Shaping a minibinder for 8-oxo-dGTP diphosphatase

The surface this binder covers on 8-oxo-dGTP diphosphatase, from Actinomycetes, is a patchwork of helices, strands and loops, where tryptophan, leucine and proline side chains lie among polar and charged groups. A 65-residue minibinder lays two helices across it. All structures and outcomes here are computed rather than measured, so real binding may differ.

The target sequence is: MSHDLDTCVVAAAIVDDFQRPRRLLAARRTHPAELSGWWELPGGKVDGAESPVDALHRELKEELGIGAELGAEISGPADGLWPLRPGLVMRVWWAMIIEGSPEPLQDHDRICWLGPSEWLNVPWLPSDTAVIAHIIDARRSGSVDHTPDST

The starting binder is: QDDDDDGDMLEFIEMMLEQMYYAFEYIMEKIRSSGDDEDHRKMMRILMQQFKRFFAQILKRLRKQ

Co-folded model of the target and the binder:
């Protein structure tokens, strides 16, 4: 509440199916030099007046050239958020591609579809590793769900 | 390394260490709440490899100074 000034990063866990996801899209960073070669869920910072959902759609178009349907938000451990650092949080959504084919157009030089047993097989940024660990557990338990955001 | 005016490198190091801490705590909580199993041990080993990779990158930068 008193931290409504937090900067927000949005990201997508892009999968082949919301009910039983088997494939997950990962993208390899090109900058800054310290983080080049680390992998992440595609996304970026929310610009001033944008909603988080609008920012995510914009980032997926810019970085990968795709349009996506967003599924449920993947709630993190800090009041639904994924803490990155003081003043910076991340929000993550399930997503499926509905338009285009993903290409590493900016900010990334490689993308890879990870198969069912491979979701940890790239050097994820540590913040993304927590998200990946969470969704692996959710997939195992069958608790992944497409939740309409009409409420 | 000699960029001490705004601490860009220090900020990246701090951010990465904080993220490693958050990821570690998350996985430990999963082990506590649902039991130690091979998947959670694999996740912990991967976190350790990420830490080693990050630390090696920093040492490499310092040695080139």
């Amino acid at each position: 509440m008193s931290h409504d000034l937090d900067t927000c990063v949005v990201a997508a866990a892009i999968v082949d199916d919301f009910q039983r996801p088997r494939r997950l899209l990962a993208a390899r960073r090109t900058h800054p030099a310290e983080l080049s070669g680390w992998w992440e869920l595609p996304g970026g910072k929310v610009d001033g007046a944008e909603s988080p959902v609008d920012a995510l759609h914009r980032e997926l178009k810019e970085e990968l050239g795709i349009g996506a349907e967003l599924g449920a938000e993947i709630s993190g451990p800090a009041d639904g958020l994924w803490p990155l650092r003081p003043g910076l949080v991340m929000r993550v959504w399930w997503a499926m591609i509905i338009e285009g084919s993903p290409e590493p157009l900016q900010d990334h030089d490689r993308i890879c579809w990870l198969g069912p047993s491979e979701w940890l097989n790239v050097p994820w940024l540590p913040s993304d590793t927590a998200v990946i660990a969470h969704i692996i557990d959710a997939r195992r338990s069958g608790s992944v769900d497409h939740t309409p955001d009409s409420t | 390394q000699d960029d001490d005016d705004d601490g860009d490198m220090l900020e990246f190091i701090e951010m990465m260490l904080e993220q490693m801490y958050y990821a570690f705590e998350y996985i430990m909580e999963k082990i506590r709440s649902s039991g130690d199993d091979e998947d959670h041990r694999k996740m912990m080993r991967i976190l350790m490899q990420q830490f080693k990779r990050f630390f090696a990158q920093i040492l490499k930068r310092l040695r080139k100074q």

Every swap is in the binder, and each mutant is compared with the baseline, the best design so far.

Could Met16 to Tyr with Gln19 to His give the binder a tighter hold? No, a looser one is predicted. In the first helix, Met16 rests on target Trp38 and Pro126, and Gln19 hydrogen-bonds to target Ser127. The mutant cannot be placed reliably, perhaps because rigid rings fit poorly where flexible chains sat.

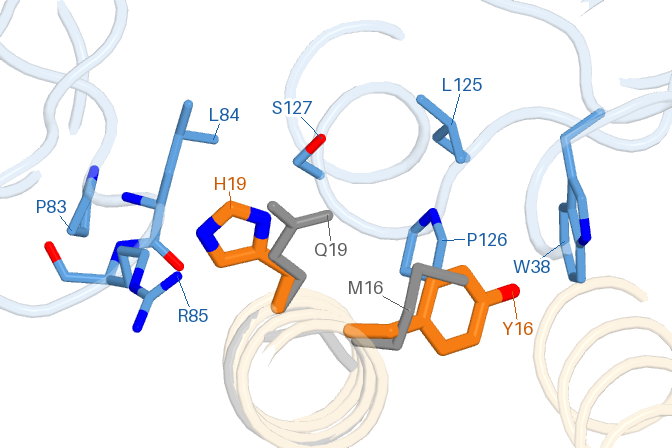
Met16 to Tyr and Gln19 to His are laid onto the earlier pose, with old side chains gray, new ones orange and target residues, including Trp38 and Ser127, blue. Here and below, any dashes link polar atoms that lie close in one sampled model; the text counts only contacts that most of the models share.

Is binding gained or reduced with Lys42 to Leu? Neither; the prediction is about the same, and the baseline stays. This second-helix lysine grazes target Ser117 and Asn121, whereas leucine meets target Ile136 in a shifted pose. Losses elsewhere, including binder Asp37's salt bridge to target Arg140, may offset the new packing.

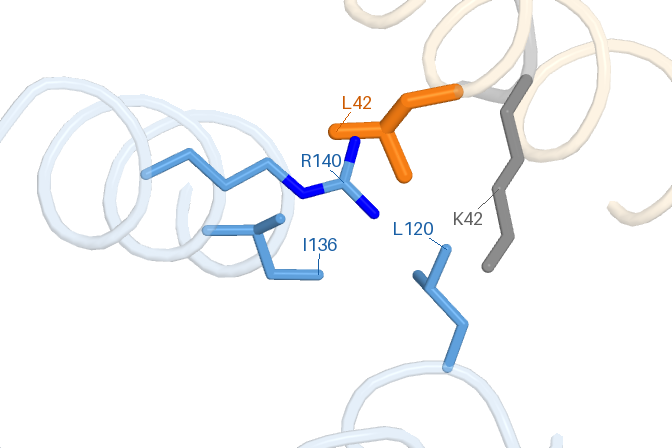
Lys42 to Leu appears near target Leu120, Ile136 and Arg140, with the old binder laid onto the new pose.

Does binding get worse or better with Gln19 to Leu and Leu47 to His? Worse, the prediction suggests, and no dependable pose emerges. Leucine cannot keep Gln19's hydrogen bond to target Ser127, and histidine puts a polar ring where second-helix Leu47 touched target Thr129. Either could be responsible.

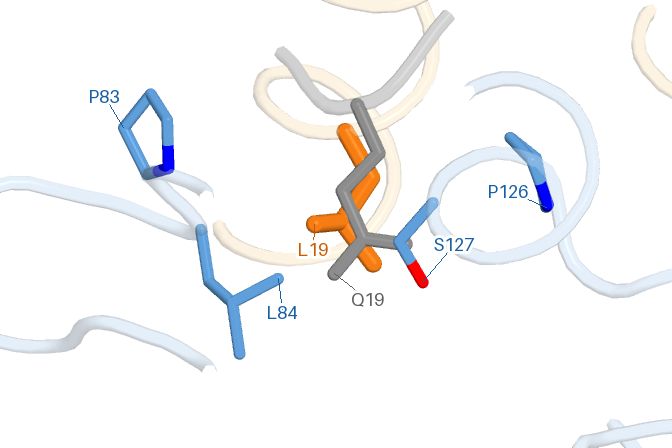
Gln19 to Leu is shown with target Leu84, Pro126 and Ser127.

Could Lys30 to Ile with Phe54 to Glu tighten the hold? No, the modelled hold is looser. The first swap removes a salt bridge to target Asp137, and the binder's placement becomes uncertain. Phe54 only brushes target Trp38, but a charge there might disturb packing between the binder's helices.

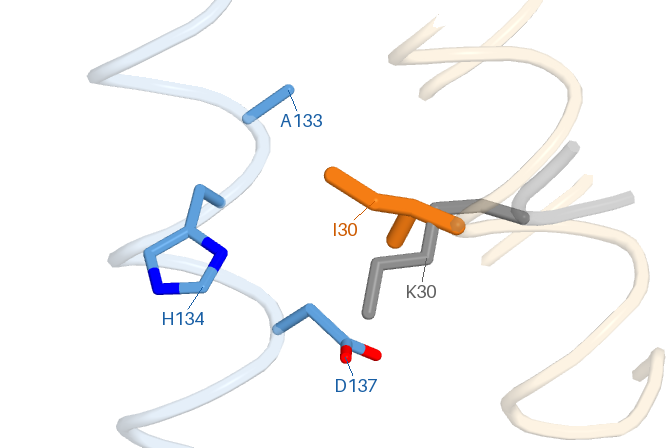
Lys30 to Ile is shown with target Ala133, His134 and Asp137.

Is binding gained or reduced with Glu18 to Thr and Lys30 to Leu? Gained, by prediction, and this becomes the baseline. In the first helix, Glu18 hardly reaches the target, while threonine settles against its Leu84 and Arg85. Leu30 gives up the salt bridge but lies against target Ala133 and Asp137. Closer packing may explain the gain, though neither swap is tested alone.

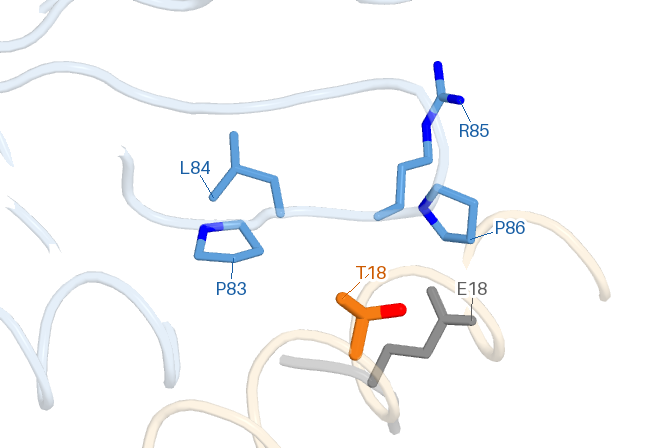
Glu18 to Thr is shown with target Leu84, Arg85 and Pro86.

Does binding get worse or better with Arg53 to Asp and Lys64 to Arg? It is expected to get worse. Second-helix Arg53 hydrogen-bonds to the backbone of target Gly37 and leans on target Trp38 and Pro123, while the short aspartate makes no lasting contact. Position 64 has no steady partner either way, making the loss of Arg53 the likelier cause.

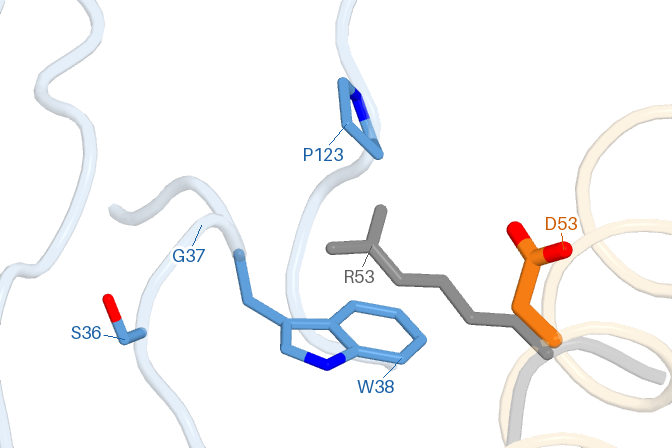
Arg53 to Asp is shown with target Gly37, Trp38 and Pro123.

Could Gln50 to Asn with Arg53 to Asp give a firmer grip? No, the computed grip weakens. Asn50 keeps glutamine's hydrogen bond to the backbone of target Trp124 but loses the one to target Thr129. Asp53 touches target Trp38 without bonding to Gly37. These second-helix positions may need longer side chains to reach their partners.

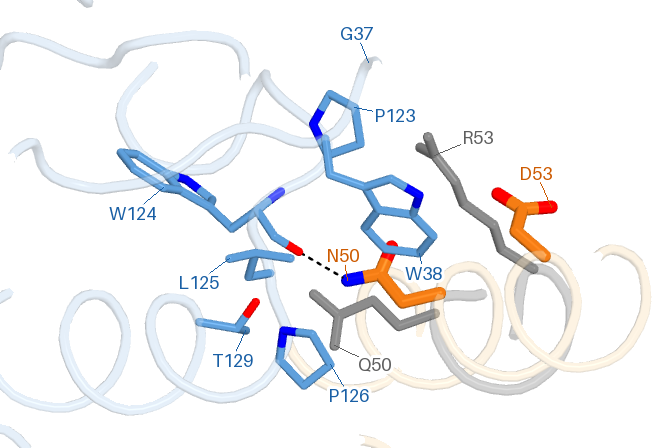
Gln50 to Asn and Arg53 to Asp are shown with target Gly37, Trp38, Trp124 and Thr129.

Is binding gained or reduced with Met16 to Trp and Asp39 to Ser? Predicted binding is reduced. Tryptophan keeps methionine's contacts and adds target Leu35, but binder Gln19 loses a hydrogen bond to target Ser127, possibly because the bulk nudges the helix. In the second helix, serine drops Asp39's salt bridge to target Arg140. The two effects cannot be separated here.

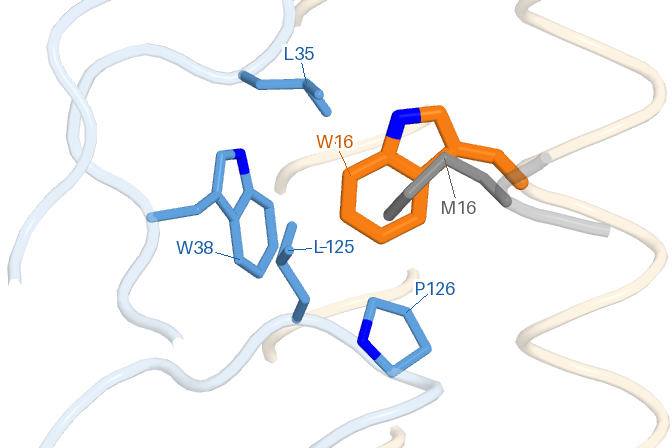
Met16 to Trp is shown with target Leu35, Trp38 and Pro126.

Does binding get worse or better with Phe12 to Met and Met15 to Thr? Worse, as modelled. These first-helix positions keep their partners, target Glu34 and Leu35 for position 12 and target Arg85 for 15, so their own contacts explain little. Nearby, binder Glu11 loses its salt bridge to Arg85, and binder Gln19 loses a bond to target Ser127.

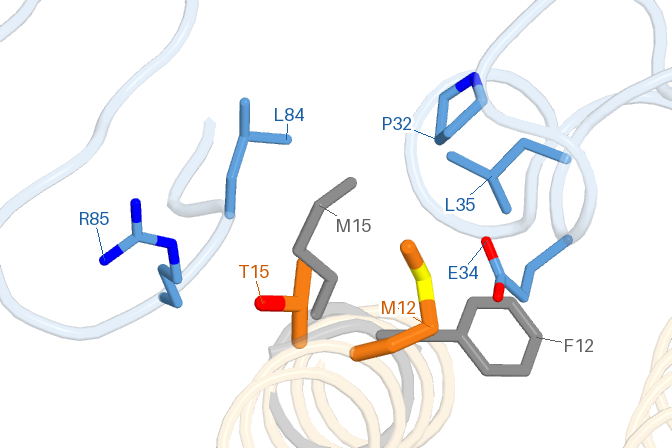
Phe12 to Met and Met15 to Thr are shown with target Glu34, Leu35 and Arg85.

Could Gln19 to Glu with Tyr26 to Ile strengthen the hold? No, a weaker hold is expected. Glutamate, which lacks glutamine's hydrogen-bond donor, pairs with target Arg85 and abandons target Ser127, while binder Glu11 loses its own bridge to Arg85. Isoleucine fits against target Pro77, Trp82 and Ala130 but cannot replace tyrosine's hydrogen bond to target His134.

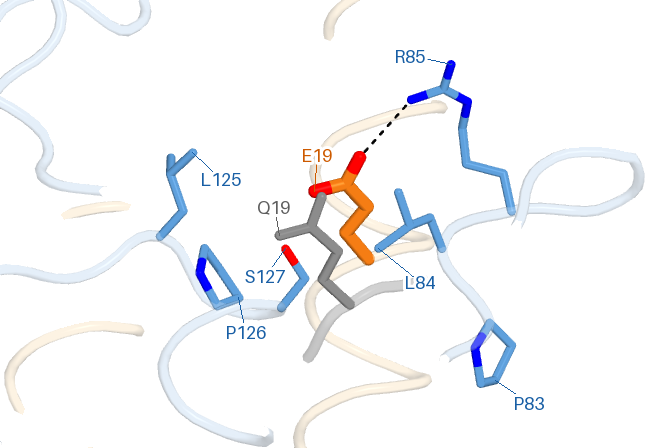
Gln19 to Glu is shown with target Leu84, Arg85 and Ser127.

Is binding gained or reduced with Gln57 to Leu? Reduced, in the prediction. Late in the second helix, glutamine hydrogen-bonds to target Trp38 and the backbone of target Glu34, whereas leucine merely touches Glu34. As the only swap, it suggests that the amide's bonds are worth more than a greasy contact here.

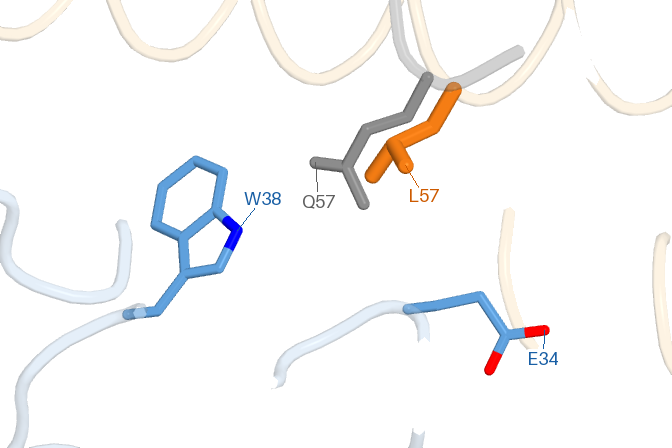
Gln57 to Leu is shown with target Glu34 and Trp38.

Does binding get worse or better with Tyr26 to His? Better, as computed, and the swap joins the baseline. Histidine keeps the contact with target Pro77 and the hydrogen bond to target His134, and adds target Trp82. The smaller ring may let the binder sit closer, since binder Ser34 and Lys42 gain hydrogen bonds to target Asp137 and Asn121, respectively.

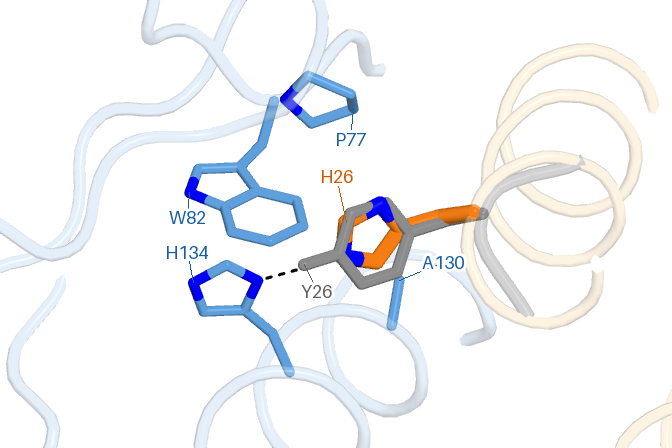
Tyr26 to His is shown with target Pro77, Trp82 and His134.

Could His26 to Tyr with Leu30 to Tyr give a tighter hold? No, the predicted hold is far looser, with no trustworthy pose. An earlier baseline docks with Tyr26 and differs only at position 30, which points to Tyr30. Its ring may be too large for leucine's place against target Ala133 and Asp137.

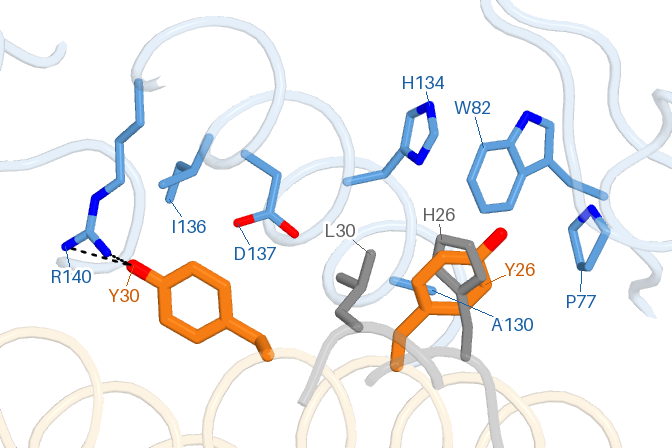
His26 to Tyr and Leu30 to Tyr are shown with target Trp82, His134 and Asp137.

Is binding gained or reduced with Asp8 to Thr and Gln57 to Glu? Modelled binding is greatly reduced. Threonine removes a loop charge close to target Glu34, which should ease repulsion. Glu57, however, loses both of glutamine's hydrogen bonds and only rests on target Trp38. An acid unable to donate to Glu34's backbone seems the likelier problem.

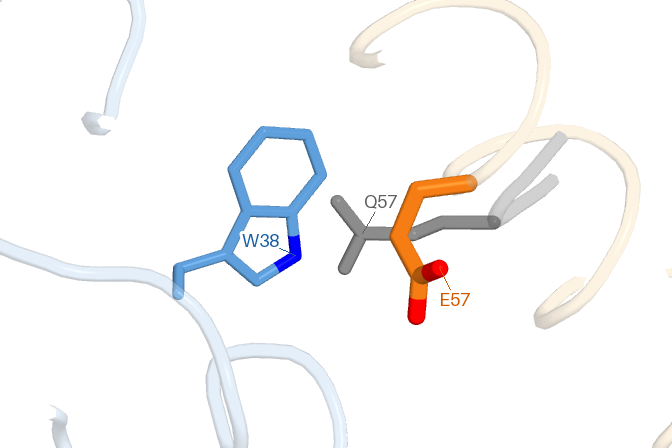
Gln57 to Glu appears beside target Trp38, with the old binder laid onto the new pose.

Does binding get worse or better with Ser34 to Pro and Asp39 to Thr? Better, by prediction, and both swaps enter the baseline. The contacts do not readily explain it. Proline loses serine's hydrogen bond to target Asp137, and threonine loses the salt bridge to target Arg140, although binder Lys42 gains a bond to the backbone of target Ser117. Proline might stiffen the loop between the helices.

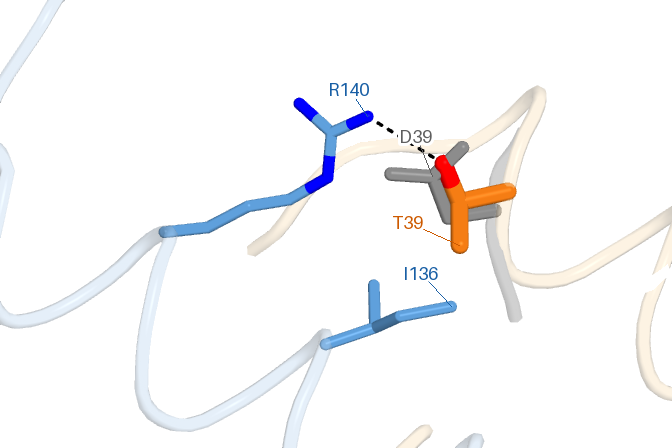
Asp39 to Thr is shown with target Ile136 and Arg140.

Could Phe12 to Tyr with Gln57 to Leu improve the grip? No, a far weaker grip is expected. Tyrosine touches target Glu34 and Leu35 as phenylalanine does, while leucine again forfeits the hydrogen bonds to target Glu34 and Trp38. Leu57 is already unfavorable alone, and tyrosine's hydroxyl may add to the cost.

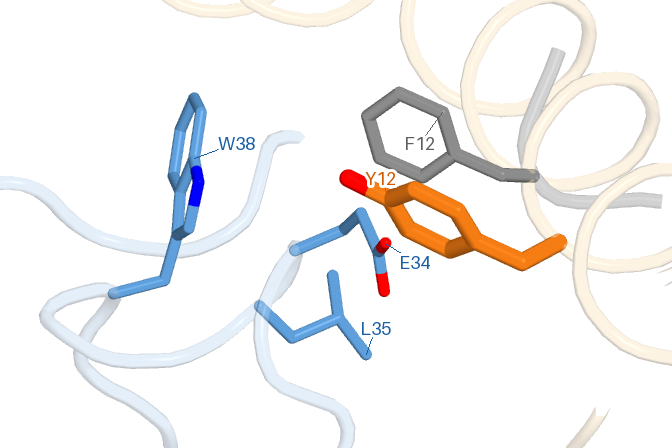
Phe12 to Tyr is shown with target Glu34, Leu35 and Trp38.

The best design overall carries Glu18 to Thr, Tyr26 to His, Lys30 to Leu, Ser34 to Pro and Asp39 to Thr. It is predicted to bind far better than the start, with a confidently modelled interface.

Its sequence is: QDDDDDGDMLEFIEMMLTQMYYAFEHIMELIRSPGDDETHRKMMRILMQQFKRFFAQILKRLRKQ

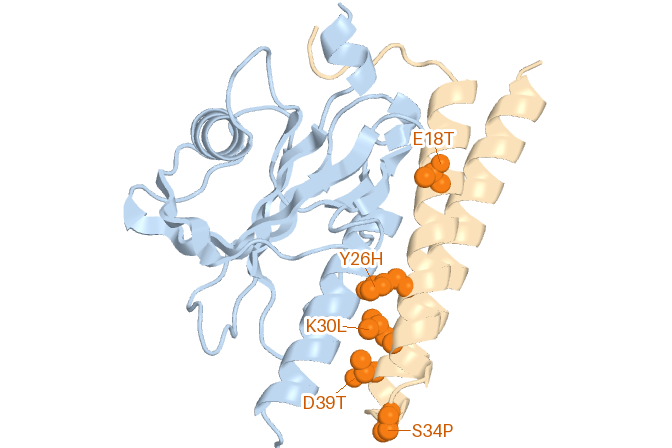
The final complex shows the target in pale blue and the binder in pale orange, with side chains that differ from the start as orange spheres.

The predictions favor a binder that meets this target with long hydrogen-bonding side chains: Gln19 for target Ser127, Gln50 for target Trp124 and Thr129, Arg53 for target Gly37, and Gln57 for target Glu34 and Trp38. At binder position 26 they prefer histidine, a compact ring that still bonds to target His134.

Around these, they favor keeping the binder's nonpolar Phe12, Met15 and Met16 over target Leu35, Trp38 and Pro126. Small Thr18 beside target Leu84 and nonpolar Leu30 beside target Ala133 are supported as a pair, as are binder Pro34 and Thr39. The salt bridges from binder positions 30 and 39 appear dispensable. The predictions argue against leucine at 57 and a bulky ring at 30 and, less certainly because the swaps come in pairs, against acids at 19, 53 or 57, any tested replacement of Gln19, a shorter chain at 50 and large rings at 16.